# An antibody against a Bacillaceae AP2 domain-containing protein

The surface covered by this antibody Fv combined strands and loops bearing methionine and aromatic side chains with a helix presenting lysine, arginine and tyrosine. It belonged to an AP2 domain-containing protein from Bacillaceae. All structures and outcomes here were predicted by a model rather than measured, and real binding may differ.

Target sequence: MTSNLYQAKAGDGFKMTGMNRRNSFFSTPKEAVSEALALKEKMDKRYENGIEWDYNGKMTGSTNKMKILRGYLNGDRESVAFYLQIVTVKNQKEKVSVVSPKKPKTVSSKDKEVLNKVIKLLK

Starting antibody: VH: EVQLVQSGAEVKKPGASVKVSCKASGYTLTDHSMHWVRQAPGQGLEWIGGIALLFDVIKYRQKFQGRVTMTADTSTSTVYMELSSLRSEDTAVYYCARLSGSVDSDKSYSPFDVWGQGTLVTVSS VL: DVQVTQSPSSLSASVGDRVTITCRSSQSNGKYPSLITPSWYLHKPGKAPQLLIYEYSNRASGVPDRFSGSGSGTDFTLTISSLQPEDFATYYCMQNFKAPATFGQGTKVEIK

Predicted structure:
Amino acid sequence: MTSNLYQAKAGDGFKMTGMNRRNSFFSTPKEAVSEALALKEKMDKRYENGIEWDYNGKMTGSTNKMKILRGYLNGDRESVAFYLQIVTVKNQKEKVSVVSPKKPKTVSSKDKEVLNKVIKLLK
Amino acid sequence: EVQLVQSGAEVKKPGASVKVSCKASGYTLTDHSMHWVRQAPGQGLEWIGGIALLFDVIKYRQKFQGRVTMTADTSTSTVYMELSSLRSEDTAVYYCARLSGSVDSDKSYSPFDVWGQGTLVTVSS
Amino acid sequence: DVQVTQSPSSLSASVGDRVTITCRSSQSNGKYPSLITPSWYLHKPGKAPQLLIYEYSNRASGVPDRFSGSGSGTDFTLTISSLQPEDFATYYCMQNFKAPATFGQGTKVEIK
């Protein structure tokens, strides 16, 4: 059975741009979420921890492009959201770099809840 | 060379719709958000909205909410802006503009670094 | 929305003059010092806007060194040290600190 591959992205809604490691693929949802949390950590540092992440929000989007966590600068819900996204790549035909994820320095209990929810939804 | 090439001028009647295209070349369309800015005669520059394809984000200025739709076709590297229920005050030159920040950039800064040539939309009865 | 106000709305000057245009935003980046990155654009009739200055004082590629920018907090300045005939244009400042992006109302520079 062909396994899915995964990518992690972080959206900077304030600048309407984002971060990811281009052309990097992960073999499991857990690895992709680890990468996403590392991107979140970099984004939190960039904005001096001013992004208020909504851990009570629902995950949205398609299963191929799932927004797993949203945040707002200074809690301003009228602004463009920051978010973490997991991309599921099915039936990848070409060679790609399957890599180890970056790891955040710390993982909160709320971040672990997000991870566990993603694993349930993507497997 | 990065270029944005827009569709030609349009003349429309009140109540009609217009769809302006912006074809990007010299870069990967999903690496930068694309924005639309207009200038009505005798007025300044006005941001309409933007689309960031990599992250499936679209944002419109509130005054255009409900009348504007932005879409893209990555296979042709083209972004579209459609404005409906046209009024005479929608007469303007419409520009597409690329936001400079790339997905891998450490810079927190994002000006509009590349602009299309502009599309004149005239709304007259 | 963050409001951006330019001064003056228009001016007339001679070739060789020093010209200063100011821009103020309704919000400060004091809490996020790396985030306010005002930019300045030149716009001539019939042409697309052209980026001049970004991140307060950085010139875009190909922009002559007579153009300079400065500022901090909510106050930003564009200076043309020696006005040239080709500098006849309308100049806009823009903030993109917080969506929606907003432009100043413009400053029309007319050559005497």

Numbering is sequential along each chain, not by an antibody scheme. Each candidate was compared with the parent sequence, the best design up to that point.

## The helix and neighbouring loops

The first candidate carried heavy-chain K107R and S108A in CDR-H3. Both original residues grazed target R46, and the serine also brushed target K15. The modelled interface neither improved nor deteriorated appreciably, so the parent sequence stayed. The alanine rested against target R46 and Y47, light-chain F97 reached target L73, and the arginine remained peripheral. Extra contacts alone did not make a better design.

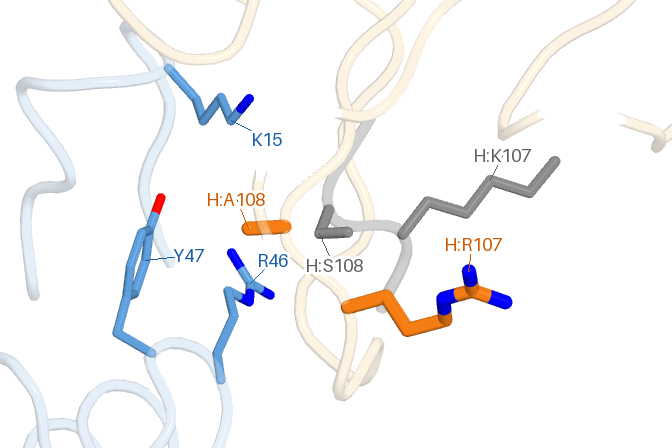
Heavy-chain S108A and K107R beside target K15, R46 and Y47, with old side chains gray, new ones orange and target residues blue. Only one of the repeated predictions is pictured each time, with dashes for its possible hydrogen bonds; a bond that most other predictions lack is treated as absent in the text.

Next came heavy-chain I51E and light-chain K31Y. The CDR-H2 isoleucine had skimmed target M16, while the CDR-L1 lysine had hydrogen-bonded to target N74. Predicted binding was about the same, and neither mutation was kept. Both new residues made only glancing contact. Heavy-chain H35 lost its packing against target M16, but heavy-chain V103 gained a backbone hydrogen bond with target N20, perhaps offsetting the losses.

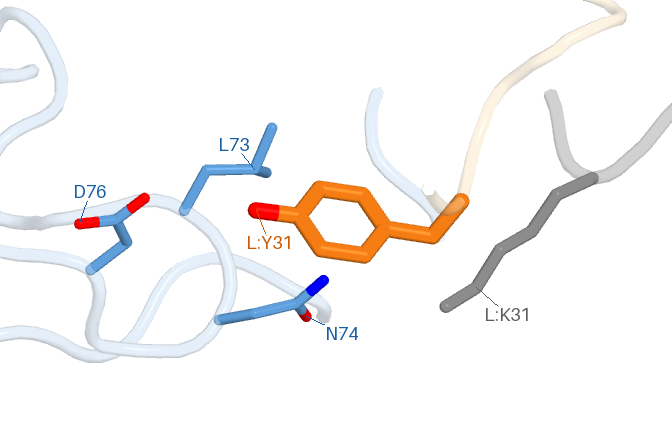
Light-chain K31Y near target L73, N74 and D76, with the old binder laid onto the new pose.

Heavy-chain S105I and light-chain L35I both altered contacts with the helix. The CDR-H3 serine had made a backbone hydrogen bond to target R46, and the CDR-L1 leucine had leaned on target Y47. The result was a large predicted loss, and the pair was dropped. The model could not place this antibody reliably, leaving no contacts to interpret. Isoleucine branches close to the backbone and may have fitted poorly at either site.

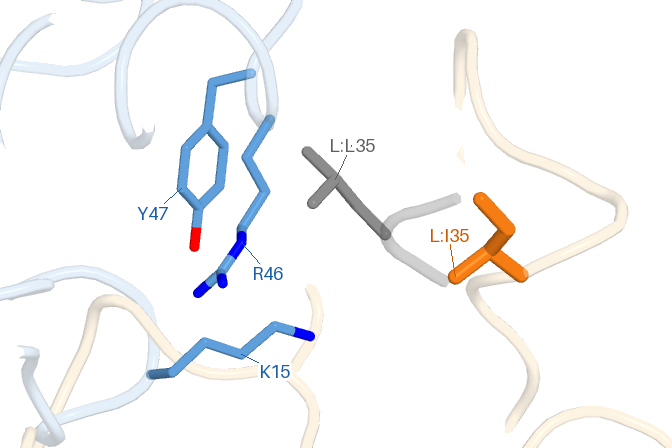
Light-chain L35I near target K15, R46 and Y47, with the variant laid onto the earlier design's pose.

## CDR-H2 and the strand surface

The fourth candidate combined heavy-chain V57L in CDR-H2 with S102N in CDR-H3. The valine had rested on target V80, and the serine had just reached target G18. The modelled interface improved greatly, making this the new parent sequence. The leucine lay against target G13, M16 and Y83, whereas the asparagine only grazed target R22. Nearby, heavy-chain L54 gained a backbone hydrogen bond to target K9, and heavy-chain F55 exchanged packing against target Y83 for M19. Leucine's longer reach into a nonpolar patch was the likelier cause, although the mutations were not separated.

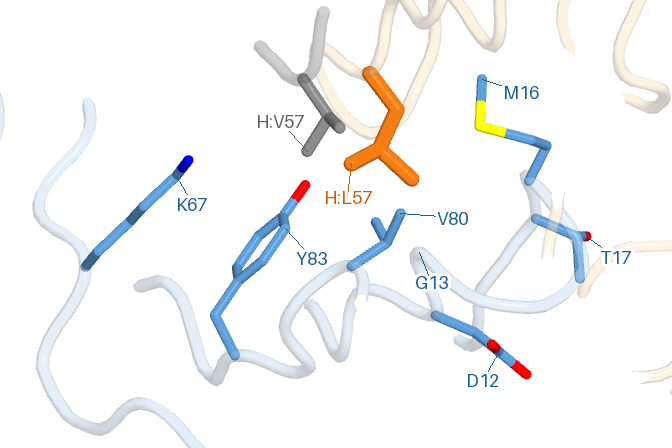
Heavy-chain V57L among target G13, M16, V80 and Y83.

Heavy-chain F55N was then paired with light-chain P33L. The CDR-H2 phenylalanine had spread across target K9 to G11 and T17 to M19, with a backbone hydrogen bond to target Y83; the CDR-L1 proline had no stable contact in this parent sequence. The candidate was a poorer predicted binder and was set aside. Asparagine touched target M16 and hydrogen-bonded to the backbone of target T17, but the salt bridge from heavy-chain D56 to target K65 disappeared. A small polar group probably could not replace the ring's broad coverage.

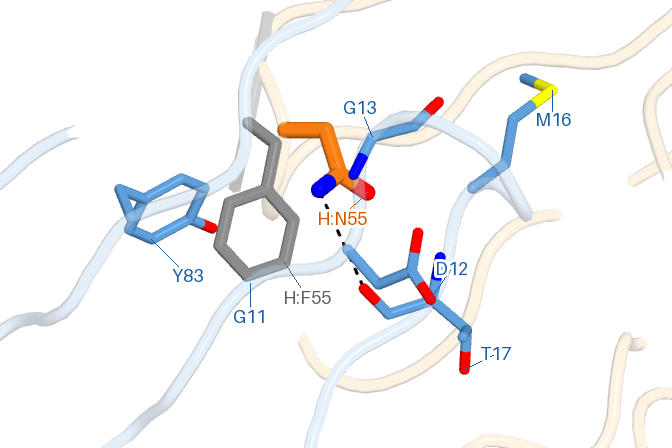
Heavy-chain F55N near target G11, M16, T17 and Y83, with the old binder laid onto the new pose.

Heavy-chain I58W and S108Q replaced a CDR-H2 isoleucine at the fringe of target M16 and a serine now resting on target R46. The candidate was roughly level by the score and was not retained. Tryptophan stayed at the fringe, glutamine lay against target K15, and heavy-chain F55 lost contact with target G11. Both positions seemed to have room for these larger side chains.

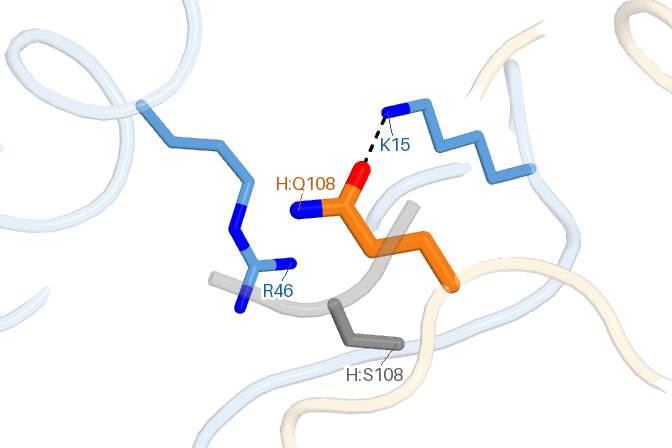
Heavy-chain S108Q beside target K15 and R46.

Another candidate joined heavy-chain F55A, at the ring covering the strands, to heavy-chain D106Y. That CDR-H3 aspartate had formed a salt bridge with target K42 and a backbone hydrogen bond to target R46. Together they were predicted to impair binding severely, and the parent sequence stood. The antibody shifted, with alanine keeping only the backbone bond to target Y83 and tyrosine meeting target M19, L39 and K42. Losing the ring and losing the charge pair could both have contributed.

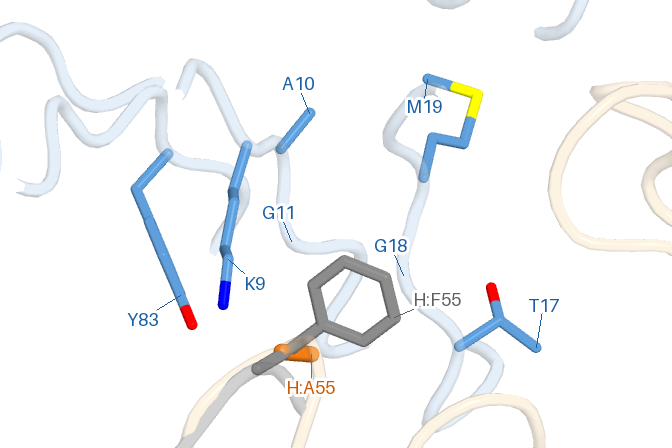
Heavy-chain F55A with target K9 to G11, T17 to M19 and Y83.

Heavy-chain F55L exchanged the same ring for an aliphatic side chain, alongside light-chain A99G in CDR-L3, where alanine had brushed target G13 and F14. The modelled interface deteriorated, so neither was adopted. Leucine reached only target G11 and M16, and glycine grazed target F14. Heavy-chain L54 lost its bond to target K9, and heavy-chain L57 its packing against target Y83. Hydrophobicity alone appeared insufficient at heavy-chain position 55, though the flexible glycine may have shared the blame.

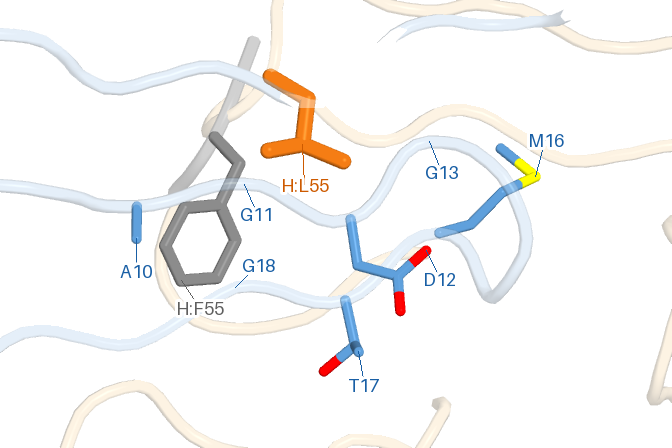
Heavy-chain F55L beside target A10 to G13 and M16 to G18.

## CDR-L3 and CDR-H3 around target F14 and K15

The ninth candidate introduced heavy-chain Y109K and light-chain N96F. The tyrosine had lightly touched target K15, to which the asparagine had made a backbone hydrogen bond. This brought a predicted gain, and both mutations entered the parent sequence. Lysine found no lasting partner, and phenylalanine only skimmed target F14 and M16. Elsewhere, heavy-chain V103 formed a backbone hydrogen bond with target G18, while heavy-chain F55 gained target N20 and left A10 and G11. The new residues' own contacts did not explain the gain; they may have reshaped the loops.

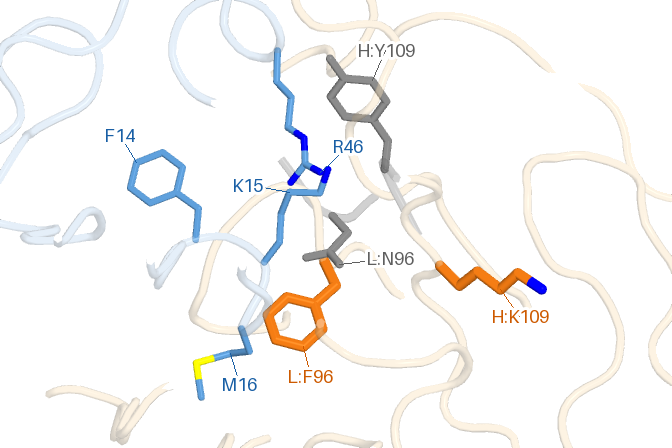
Light-chain N96F and heavy-chain Y109K near target F14, K15, M16 and R46.

Heavy-chain S108W and light-chain K98M followed. The serine had grazed target K15 and R46, while the lysine had lain along target F14 and formed a salt bridge with target D76. Inferior by the score, this candidate was discarded. In a shifted pose, tryptophan met target M16, methionine met target V80, and heavy-chain H35 and A52 moved from target M16 to F14. The bulky ring may have displaced them, or losing the salt bridge may have let the antibody slide.

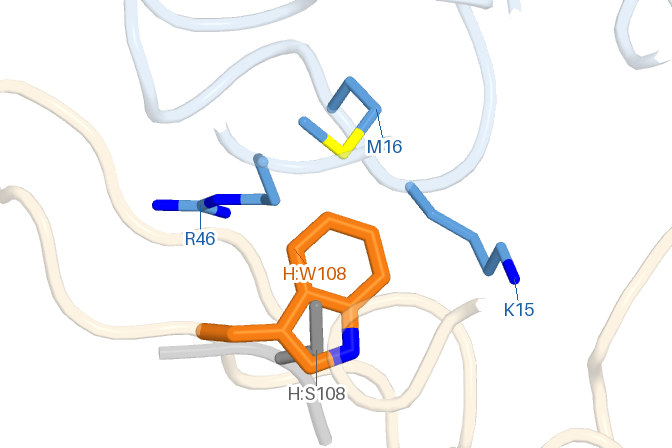
Heavy-chain S108W beside target K15, M16 and R46.

## The CDR-H2 patch and its charged borders

Heavy-chain L57V and S108D changed the leucine spanning target G13, M16 and Y83 and the serine bordering target K15 and R46. A large predicted loss ruled the pair out. Valine retained only target Y83, and aspartate rested on target R46. Heavy-chain D56 also lost a hydrogen bond to target Q85, and heavy-chain D104 a salt bridge with target R22. The shorter valine probably left the patch underfilled, though the added charge could have mattered too.

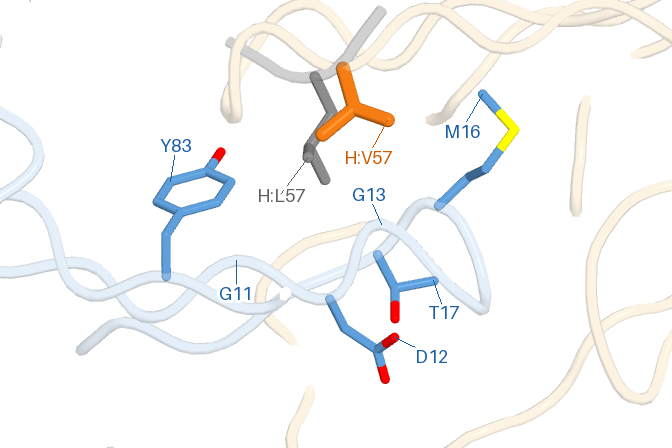
Heavy-chain L57V among target G13, M16, T17 and Y83.

The twelfth candidate carried heavy-chain D56Q and I58L. The aspartate had sat against target K65 in a salt bridge and hydrogen-bonded to target Q85; the isoleucine had scarcely reached target M16. This was a far poorer predicted binder, leaving the parent sequence unchanged. Glutamine merely brushed target K65, leucine remained peripheral, and the bridge from heavy-chain D104 to target R22 vanished. Since tryptophan had earlier been tolerated at heavy-chain position 58, losing the negative charge was the more plausible cause.

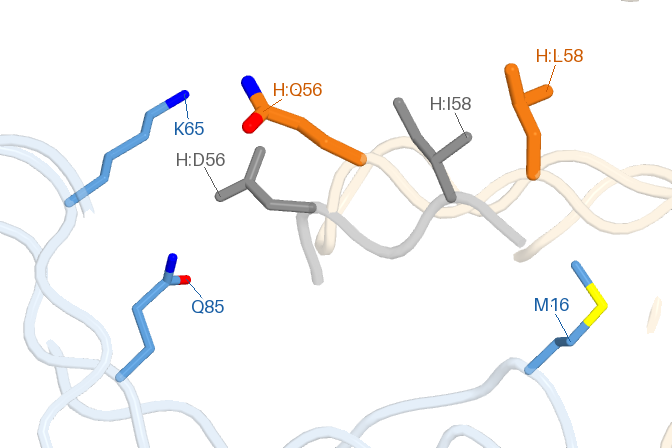
Heavy-chain D56Q and I58L with target M16, K65 and Q85.

Heavy-chain F55Y and D104Q altered the ring lying across target K9 and T17 to N20, and the CDR-H3 aspartate paired with target R22. They were predicted to impair binding and were not kept. Tyrosine preserved the packing and added hydrogen bonds to target G18, M19, N20 and Y83. Glutamine touched target N20 and R22 without a salt bridge. The missing charge may have outweighed the new bonds, or burying a hydroxyl may have carried its own cost.

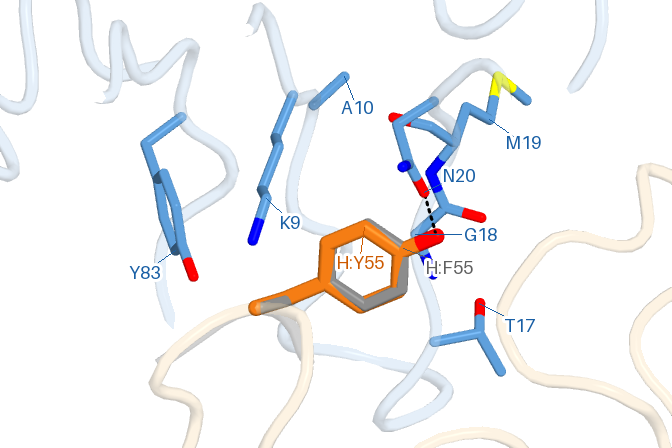
Heavy-chain F55Y with target K9, T17 to N20 and Y83.

Heavy-chain L57V was also combined with S108A, again replacing the leucine on target G13, M16 and Y83 and the serine near target K15 and R46. The modelled interface deteriorated sharply, and the candidate was rejected. The pose moved: valine met target G13 and F14, alanine grazed target R46, and heavy-chain F55 lost target T17 and M19. Because S108A had appeared harmless in the first candidate, shortening the leucine was the likely reason.

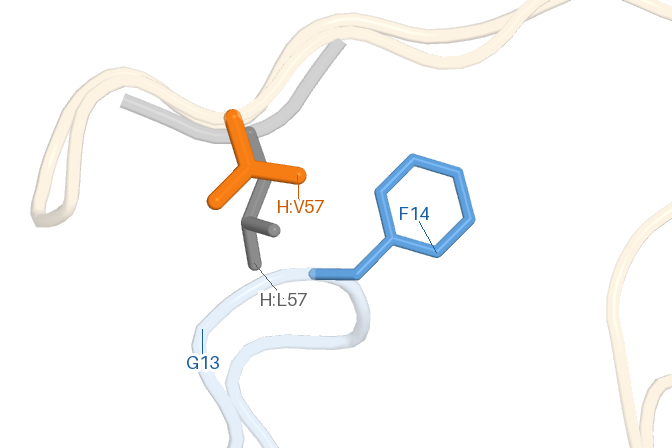
Heavy-chain L57V near target G13 and F14, with the old binder laid onto the new pose.

## The whole interface

The best design was the ninth candidate, carrying heavy-chain V57L, S102N and Y109K with light-chain N96F. It was a far better predicted binder than the starting antibody, and its interface was modelled with confidence.

Final antibody: VH: EVQLVQSGAEVKKPGASVKVSCKASGYTLTDHSMHWVRQAPGQGLEWIGGIALLFDLIKYRQKFQGRVTMTADTSTSTVYMELSSLRSEDTAVYYCARLSGNVDSDKSKSPFDVWGQGTLVTVSS VL: DVQVTQSPSSLSASVGDRVTITCRSSQSNGKYPSLITPSWYLHKPGKAPQLLIYEYSNRASGVPDRFSGSGSGTDFTLTISSLQPEDFATYYCMQFFKAPATFGQGTKVEIK

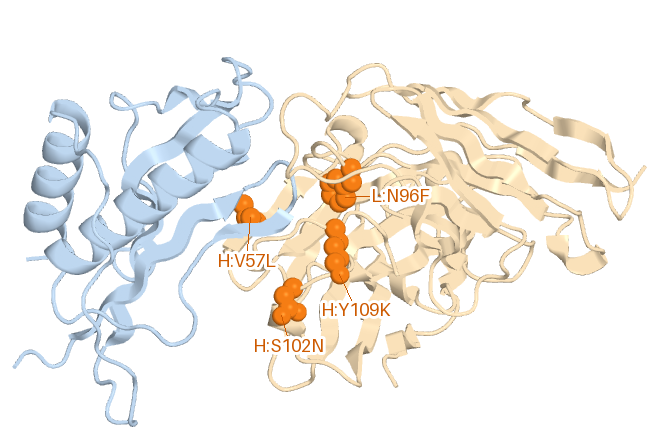
The final complex, with the target pale blue, the binder pale orange and side chains that differ from the start as orange spheres.

The predictions favored a hydrophobic CDR-H2 centre, with phenylalanine at heavy-chain position 55 across target K9 and T17 to N20, and leucine at heavy-chain position 57 against target G13, M16 and Y83. Around it, they favored complementary charges: heavy-chain D56 with target K65, heavy-chain D31 and D104 with target R22, heavy-chain D106 with target K42, and light-chain K98 with target D76. Light-chain Y32 and L35 supplied aromatic and aliphatic cover for target Y47.

Because mutations came in pairs, individual preferences remained inferences. Heavy-chain positions 51, 58 and 107 looked tolerant, and position 108 accepted alanine or glutamine, although tryptophan and aspartate there appeared only in poorer candidates. The predictions argued against shrinking heavy-chain F55 or L57, neutralizing the salt bridges, or placing isoleucine at both heavy-chain position 105 and light-chain position 35.